# A helical minibinder against an Acetobacteraceae ABM domain

A tyrosine stood in the middle of the binding site, on a helical surface shared with histidines, glutamates and aliphatic side chains. It belonged to the target, an ABM domain-containing protein from Acetobacteraceae. No experiment stood behind the structures or binding outcomes described here; all were computed predictions.

Target sequence: MPCGQYVPATQHKPKDSPAMTTSPLTIVAEFRIAAEHRAHFLELCAYDSAHSVADEAGCQRFEAVSPSDDPQTIILLEVYDDEAAFEAHLATPHFKVFETGVKELGAELVSLRKAARMAPVA

Starting binder, 78 residues: SREEMERLARKMEEMADEVIANRGTEESVRALFKRAMDEFVAHAENGEVEDEDYPYFIKNYYKVYKKLMKYLEEKAAQ

The predicted pose of the binder on its target:
């Protein structure tokens, strides 16, 4: 094992701490919802969004968007500090209300993607 | 507790009947649902909600939601 691992040119200690450089975690969740349930589903999204941003220190953004050419698709754009913050979100009562509402309305989770932010630089 | 959840369900029904009787607006309807959800979540934050209470609350919420949406639809058609 090479013992030559070193700090780049300035070498000494950066004041950095482990894990302080983790990139924000972006969640892109796509749902399909029947036309008759769309308004109710959006209210559930709005409630989850408002409380995620207000009550979760690790939730940076939570937006529900409606593609202009596909009204039966709703996309949630969520940004968390890290994976742990996302796991904390999943444990909240406001998420559990949303999740239960999704099941009751028969909304279909088409995809859920986790992404690292590449621009702007984290 | 289930008793608290049953009271909340009755409260939602009573509030919905009151909104209709007073010829409430879309704003009144939206305020009712925000209030009901906030009250349920507050109980959950206080450790007063079991896993089974979530679908119970949501089903009652949806029942009231359908009633009020029908009311608003009929009101708009007048």
């Amino acid at each position: 094992m090479p013992c030559g691992q070193y700090v780049p040119a300035t070498q000494h200690k950066p004041k950095d701490s482990p894990a302080m450089t983790t990139s924000p975690l972006t969640i892109v969740a796509e749902f399909r919802i029947a036309a008759e349930h769309r308004a109710h589903f959006l209210e559930l999204c709005a409630y989850d969004s408002a409380h995620s941003v207000a009550d979760e220190a690790g939730c940076q953004r939570f937006e529900a968007v409606s593609p202009s050419d596909d009204p039966q698709t709703i996309i949630l754009l969520e940004v968390y500090d890290d994976e742990a913050a996302f796991e904390a979100h999943l444990a909240t009562p406001h998420f559990k209300v949303f999740e239960t509402g999704v099941k009751e309305l028969g909304a279909e989770l088409v995809s859920l993607r986790k992404a690292a932010r590449m621009a702007p630089v984290a | 507790s289930r008793e608290e959840m049953e009271r909340l369900a009755r409260k939602m029904e009573e509030m919905a009947d009151e909104v209709i009787a007073n010829r409430g607006t879309e704003e009144s309807v939206r305020a009712l649902f925000k209030r009901a959800m906030d009250e349920f979540v507050a109980h959950a934050e206080n450790g007063e909600v079991e896993d089974e209470d979530y679908p119970y609350f949501i089903k009652n919420y949806y029942k009231v939601y359908k009633k009020l949406m029908k009311y608003l639809e009929e009101k708009a058609a007048q």

In the starting model, binder helix 2 lay across that tyrosine, target Tyr47, and reached target His51, Pro93 and Val97. Helix 3 met the target from Lys96 to Leu105 and around His40 and Glu43. Each design was made from, and compared with, the best one up to that point, called the parent sequence.

## Helix 3 beside target His40

With Y65H, the binder was predicted to hold the target more strongly. Binder Tyr65 had rested against target His40 and Glu43, hydrogen bonding to the His40 backbone. The smaller histidine stayed against both residues and hydrogen bonded to each. A ring able to donate and accept hydrogen bonds probably suited this polar patch, and the mutation was carried forward.

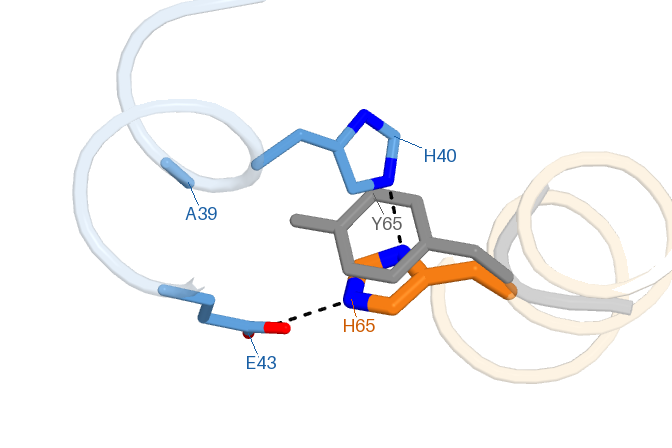
Y65H beside target Ala39, His40 and Glu43, with the old side chain gray, the new one orange and target residues blue. Each close-up shows one of several predicted models, with close polar atoms joined by dashes; only those that persist from model to model count as bonds in the text.

Next to the parent sequence, the Y62N/H65D variant was predicted to bind far worse. Binder Tyr62 had lain against target His40, Glu104 and Leu105, but the variant could not be placed reliably, so its contacts were unknown. Aspartate might have repelled target Glu43, or asparagine might have left nonpolar surface uncovered. Neither mutation was kept.

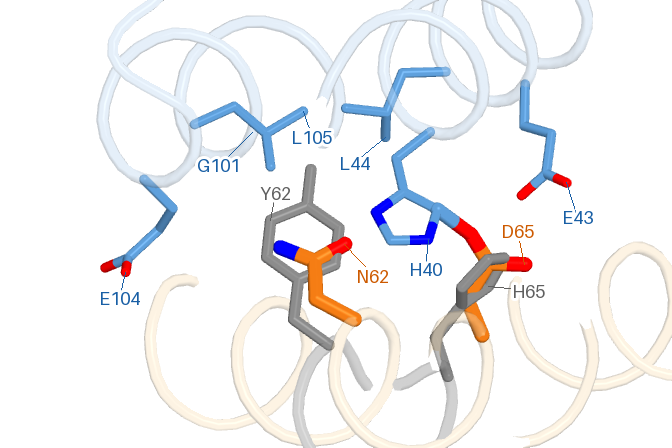
Y62N/H65D with target His40, Glu43, Glu104 and Leu105.

## Target Tyr47 and the neighboring His40 patch

The computed outcome for D38N, set against the parent sequence, was a large loss. Binder Asp38, on helix 2, had hydrogen bonded to target Tyr47, whereas asparagine bonded to target His51 instead. The two side chains are nearly the same shape, which suggested that charge or hydrogen bonding pattern mattered in this background. Asp38 stayed.

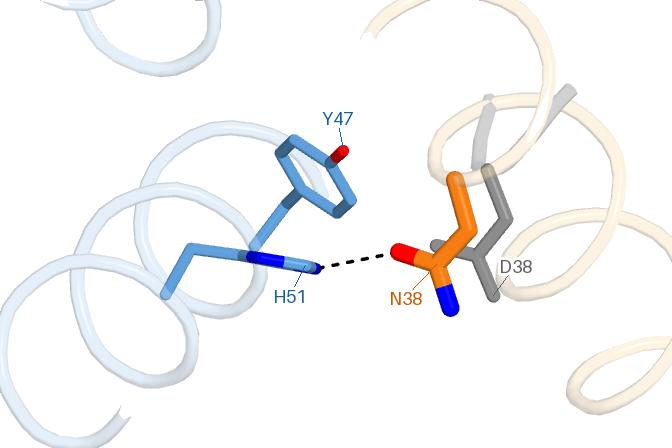
D38N with target Tyr47 and His51.

When the binder carried K34F/Y62I, it was expected to bind more strongly. Binder Lys34 had made no lasting contact, while phenylalanine settled against target Ala46, Tyr47 and Ala50. On helix 3, Ile62 kept the tyrosine's target partners, His40, Glu104 and Leu105. Binder Tyr61 also reached target His40, and binder His65 reached target Ala39. Added nonpolar burial was a plausible cause, though neither mutation was tested alone. Both entered the parent sequence.

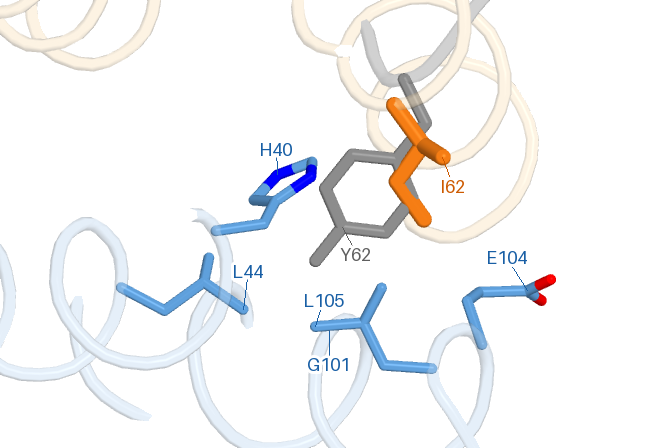
Y62I with target His40, Leu44, Gly101, Glu104 and Leu105.

Compared with the parent sequence, the F34L/Y61F variant bound about equally well in the prediction. Binder Leu34 kept target Tyr47 but missed the flanking alanines, and the ring at binder position 61, now without its hydroxyl, shifted from target His40 to Glu43 and Leu44. Binder Ile58 gained target Gly101, while binder Met37, Asp38 and Ile62 each gave up some contact. The changes may have offset one another, and the design was set aside.

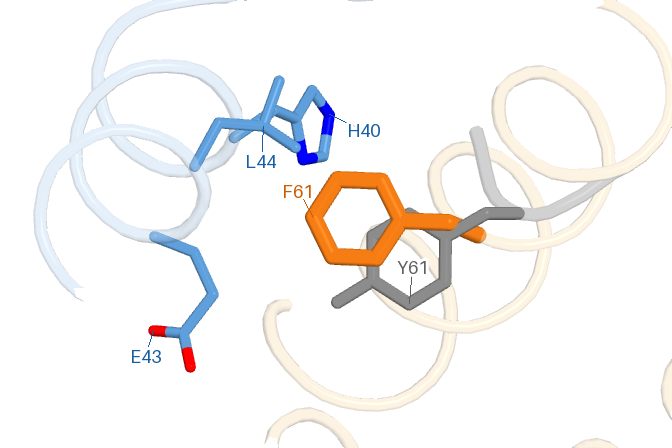
Y61F with target His40, Glu43 and Leu44.

## Helix 2 from target Glu43 to His51

For R30N, the predicted result against the parent sequence was a wash. Binder Arg30 had formed a salt bridge with target Glu43, which the shorter asparagine only grazed. The bridge apparently added little, as is common for charge pairs that compete with water. The parent sequence was unchanged.

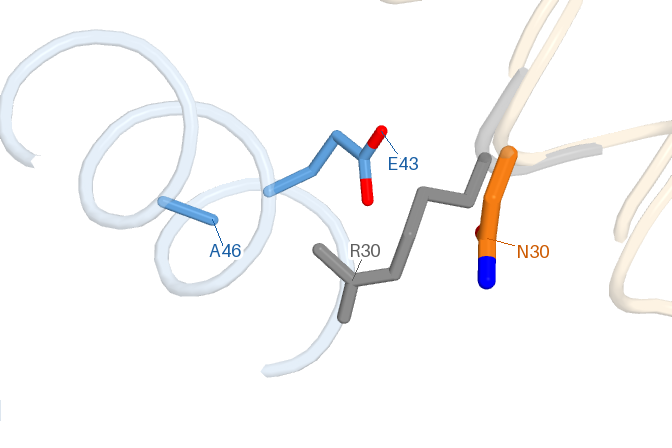
R30N with target Glu43 and Ala46.

Mutated by D38L/Y61N, the binder was predicted to bind about as strongly as before. Binder Leu38 lost the aspartate's hydrogen bonds to target Tyr47 and His51 and merely brushed the histidine. On helix 3, Asn61 stayed against target His40 and added a hydrogen bond to it, while binder Val41 traded target Pro93 for His51 and His94. These new contacts may have compensated, but the pair could not establish that. Neither mutation was retained.

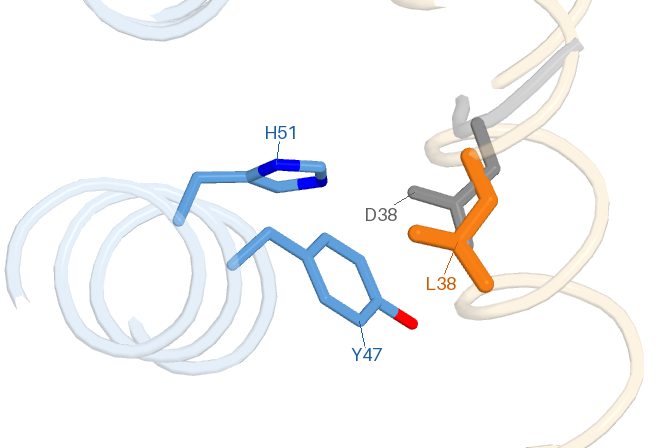
D38L with target Tyr47 and His51.

Next to the parent sequence, the F33L variant was modelled as binding better. Binder Phe33 had hardly reached target Glu43, whereas leucine sat against it. Binder Lys66 gained contact with target His40, although other contacts lapsed, including the hydrogen bond from the binder's Met37 backbone to target Tyr47. The smaller, more flexible side chain perhaps let helix 2 seat more comfortably. Leu33 was carried forward.

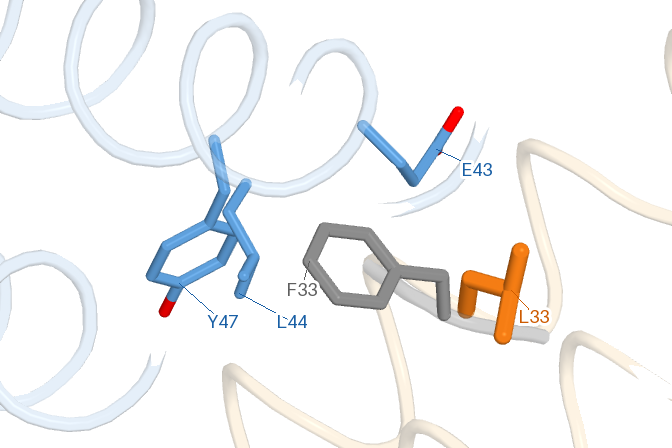
F33L with target Glu43, Leu44 and Tyr47.

The predicted outcome for R30H/Y61T, relative to the parent sequence, was a gain. Binder Arg30 had by now only skimmed target Glu43, and histidine both leaned on it and hydrogen bonded to it. Binder position 61 exchanged the tyrosine's contact with target Leu44 for a threonine hydrogen bond to target His40. The binder's Met37 backbone bond returned, while its His65 lost the bond to target His40. Compact polar groups seemed to fit here, though the credit could not be divided. Both mutations were kept.

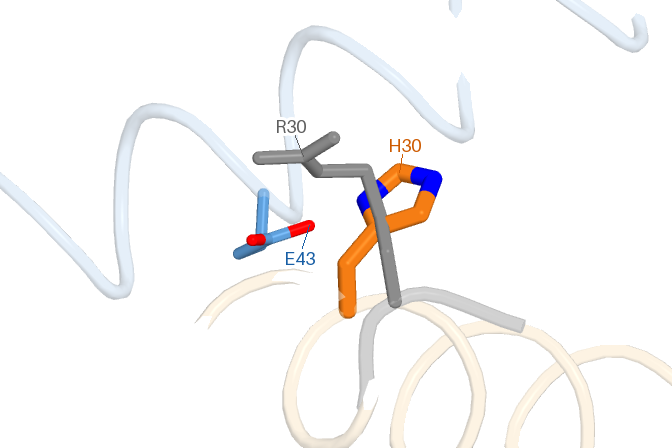
R30H with target Glu43.

## Both helices, from the Glu43 side to the Glu104 side of the target

With H30K/K59Y, the binder was expected to bind far less strongly. Binder His30 had hydrogen bonded to target Glu43, and binder Lys59 had lain alongside target Glu104. No trustworthy arrangement emerged for the variant, so contacts could not explain the result. Losing the histidine, or replacing a positive charge beside a glutamate with a bulky ring, might have contributed. The design was dropped.

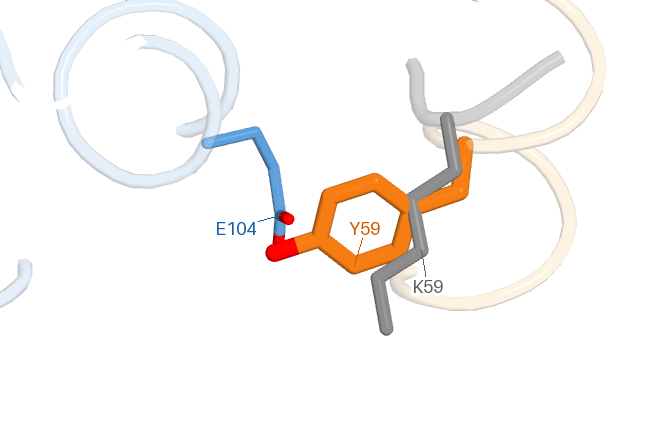
K59Y near target Glu104, with the variant laid onto the parent sequence's pose.

Beside the parent sequence, the E45A/I58N variant was computed to bind about equally well. Binder Glu45 had only brushed target Pro93, so alanine gave up little. Binder Ile58 had covered target Thr100, Gly101 and Glu104; asparagine stayed against the last two and hydrogen bonded to target Thr100 and the Val97 backbone. Polar bonds apparently could stand in for nonpolar contact there. The parent sequence stood.

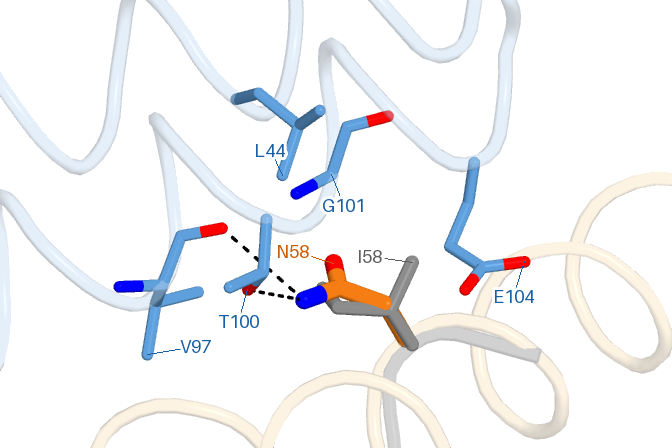
I58N with target Val97, Thr100, Gly101 and Glu104.

For F34V/T61Q, the modelled comparison with the parent sequence came out roughly even. Binder Phe34 had covered target Ala46 and Tyr47, but valine scarcely reached the tyrosine. Binder Gln61 preserved the hydrogen bond to target His40 and also rested against that residue. Either this offset the missing ring, or the ring mattered less than its contacts suggested. Neither mutation was adopted.

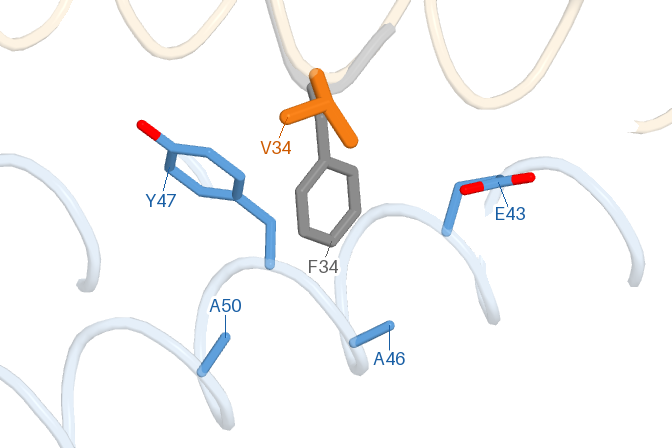
F34V with target Glu43, Ala46, Tyr47 and Ala50.

Once changed by Y54L/H65S, the binder was predicted to bind less strongly. Binder Leu54 met the same target residues as the tyrosine had: Lys96, Val97 and Thr100. Binder Ser65 hydrogen bonded to target His40 but no longer reached Ala39. On helix 2, the Met37 and Asp38 backbones lost their bonds to target Tyr47, and binder Phe40 left target Val97. Shrinking both helix 3 side chains may therefore have shifted the neighboring helix. Tyr54 and His65 stayed.

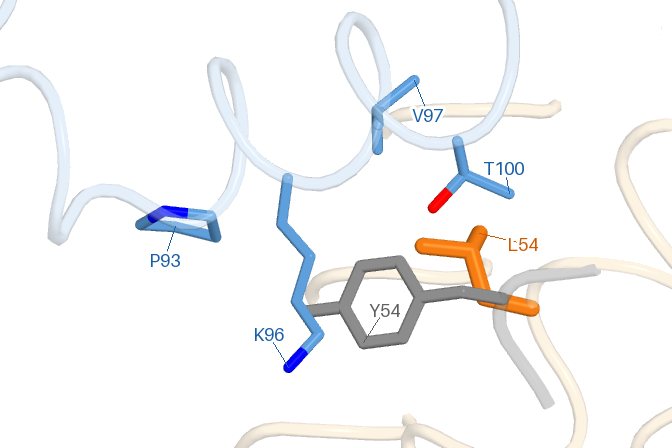
Y54L with target Pro93, Lys96, Val97 and Thr100.

Against the parent sequence, the I58S/I62V variant had about the same predicted affinity. Binder Ser58 still met target Thr100 and Glu104 and hydrogen bonded to the Gly101 backbone. Binder Val62 retained the isoleucine's target partners, His40, Glu104 and Leu105. Binder Lys59 formed a salt bridge with target Glu104, while binder Thr61 lost its bond to target His40. Smaller side chains seemed able to cover this surface, but they were not carried forward.

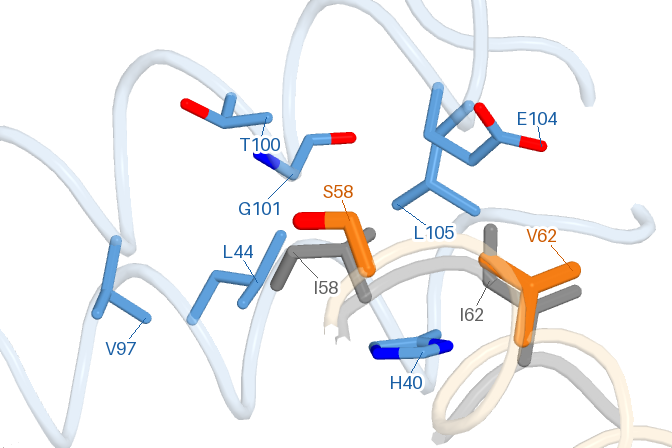
I58S/I62V with target His40, Thr100, Gly101, Glu104 and Leu105.

## The middle of helix 2 over target Tyr47

The computed outcome for M37R/I62V, with the parent sequence as reference, was a large loss. Binder Met37 had bridged target Tyr47 and Val97, and binder Ile62 had met target His40, Glu104 and Leu105. The variant gave no dependable complex to inspect. Because Val62 had been tolerated alongside Ser58, suspicion fell on arginine, whose charge would be costly to bury between aromatic and aliphatic groups. The design was discarded.

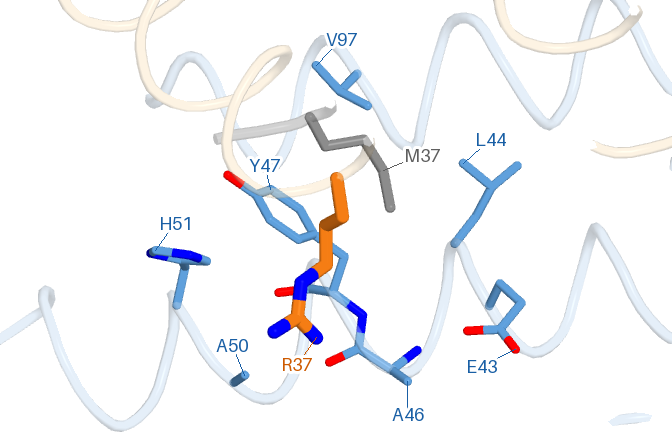
M37R with target Glu43, Leu44, Tyr47 and Val97, with the variant laid onto the parent sequence's pose.

Given M37V/T61Q, the binder was expected to bind less strongly. Binder Val37 still touched target Tyr47 and Val97, but the backbone bonds from binder positions 37 and 38 to that tyrosine disappeared, and binder Leu33 left target Glu43. Binder Gln61 again bonded to and rested on target His40, as it had when tolerated alongside Val34. Valine, short, branched and less favorable in helices, was thus the likelier cause, though it was not isolated. Neither mutation was kept.

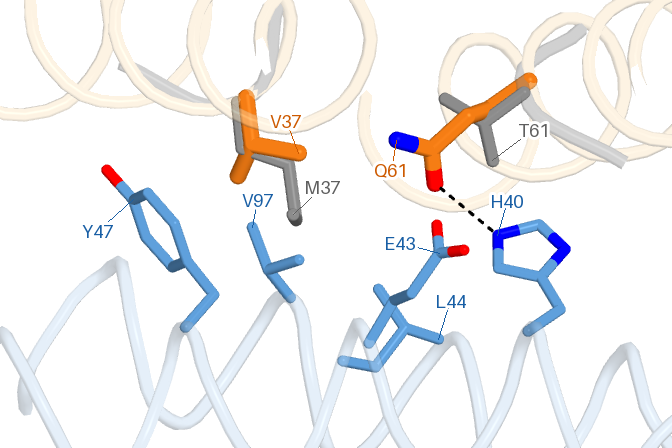
M37V/T61Q with target His40, Glu43, Leu44, Tyr47 and Val97.

Next to the parent sequence, the D38I variant was predicted to bind far worse. Binder Asp38 had hydrogen bonded to target Tyr47 and His51, whereas isoleucine made only glancing contact with them. Binder Met37 lost target Val97, and binder Glu45 came near the like-charged target Asp55. The missing bonds probably hurt, but D38L/Y61N had lost them too without a net penalty. Isoleucine's branching near the backbone, or the different surrounding mutations, might have made the difference. Asp38 was retained.

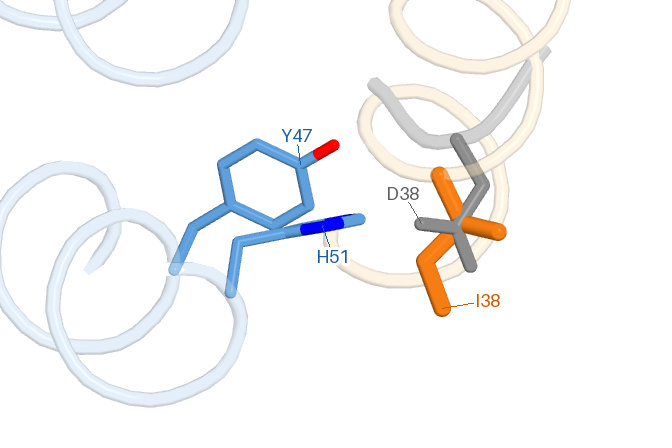
D38I with target Tyr47 and His51.

## The whole interface

The best design carried R30H/F33L/K34F/Y61T/Y62I/Y65H. It was predicted to bind far better than the start, and its interface was modelled with confidence.

Final sequence: SREEMERLARKMEEMADEVIANRGTEESVHALLFRAMDEFVAHAENGEVEDEDYPYFIKNTIKVHKKLMKYLEEKAAQ

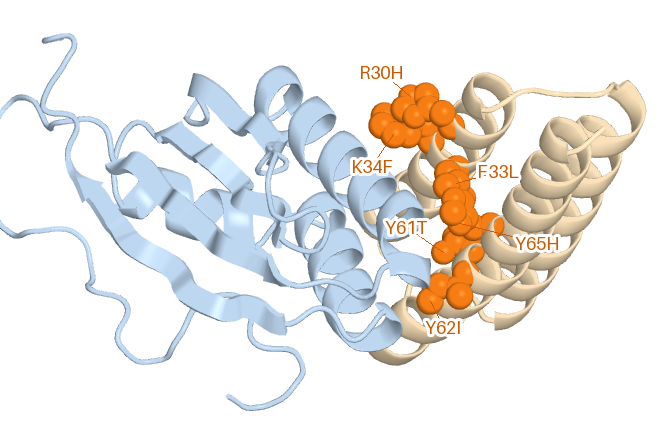
The whole final complex, with the target pale blue, the binder pale orange and side chains that differ from the start as orange spheres.

The predictions favored a binder centered on target Tyr47, with a long, flexible nonpolar methionine at binder position 37 and an aspartate at 38 that also bonded to target His51. Binder Phe40, Val41, Ala44 and Tyr54 covered the target around Pro93 and Val97, although only Tyr54 was varied. Near target His40 and Glu43, the predictions favored leucine at binder position 33 and histidine at 65, each tested alone. Binder His30 with Thr61, and Phe34 with Ile62, were favored as pairs.

Within paired mutations, the models tolerated smaller nonpolar residues at binder positions 34 and 62, small polar ones at 58 and varied side chains at 61. They most clearly disfavored asparagine or isoleucine at 38. With less certainty about the responsible mutation, they also argued against arginine or valine at 37, and against the combinations Y62N/H65D, H30K/K59Y and Y54L/H65S.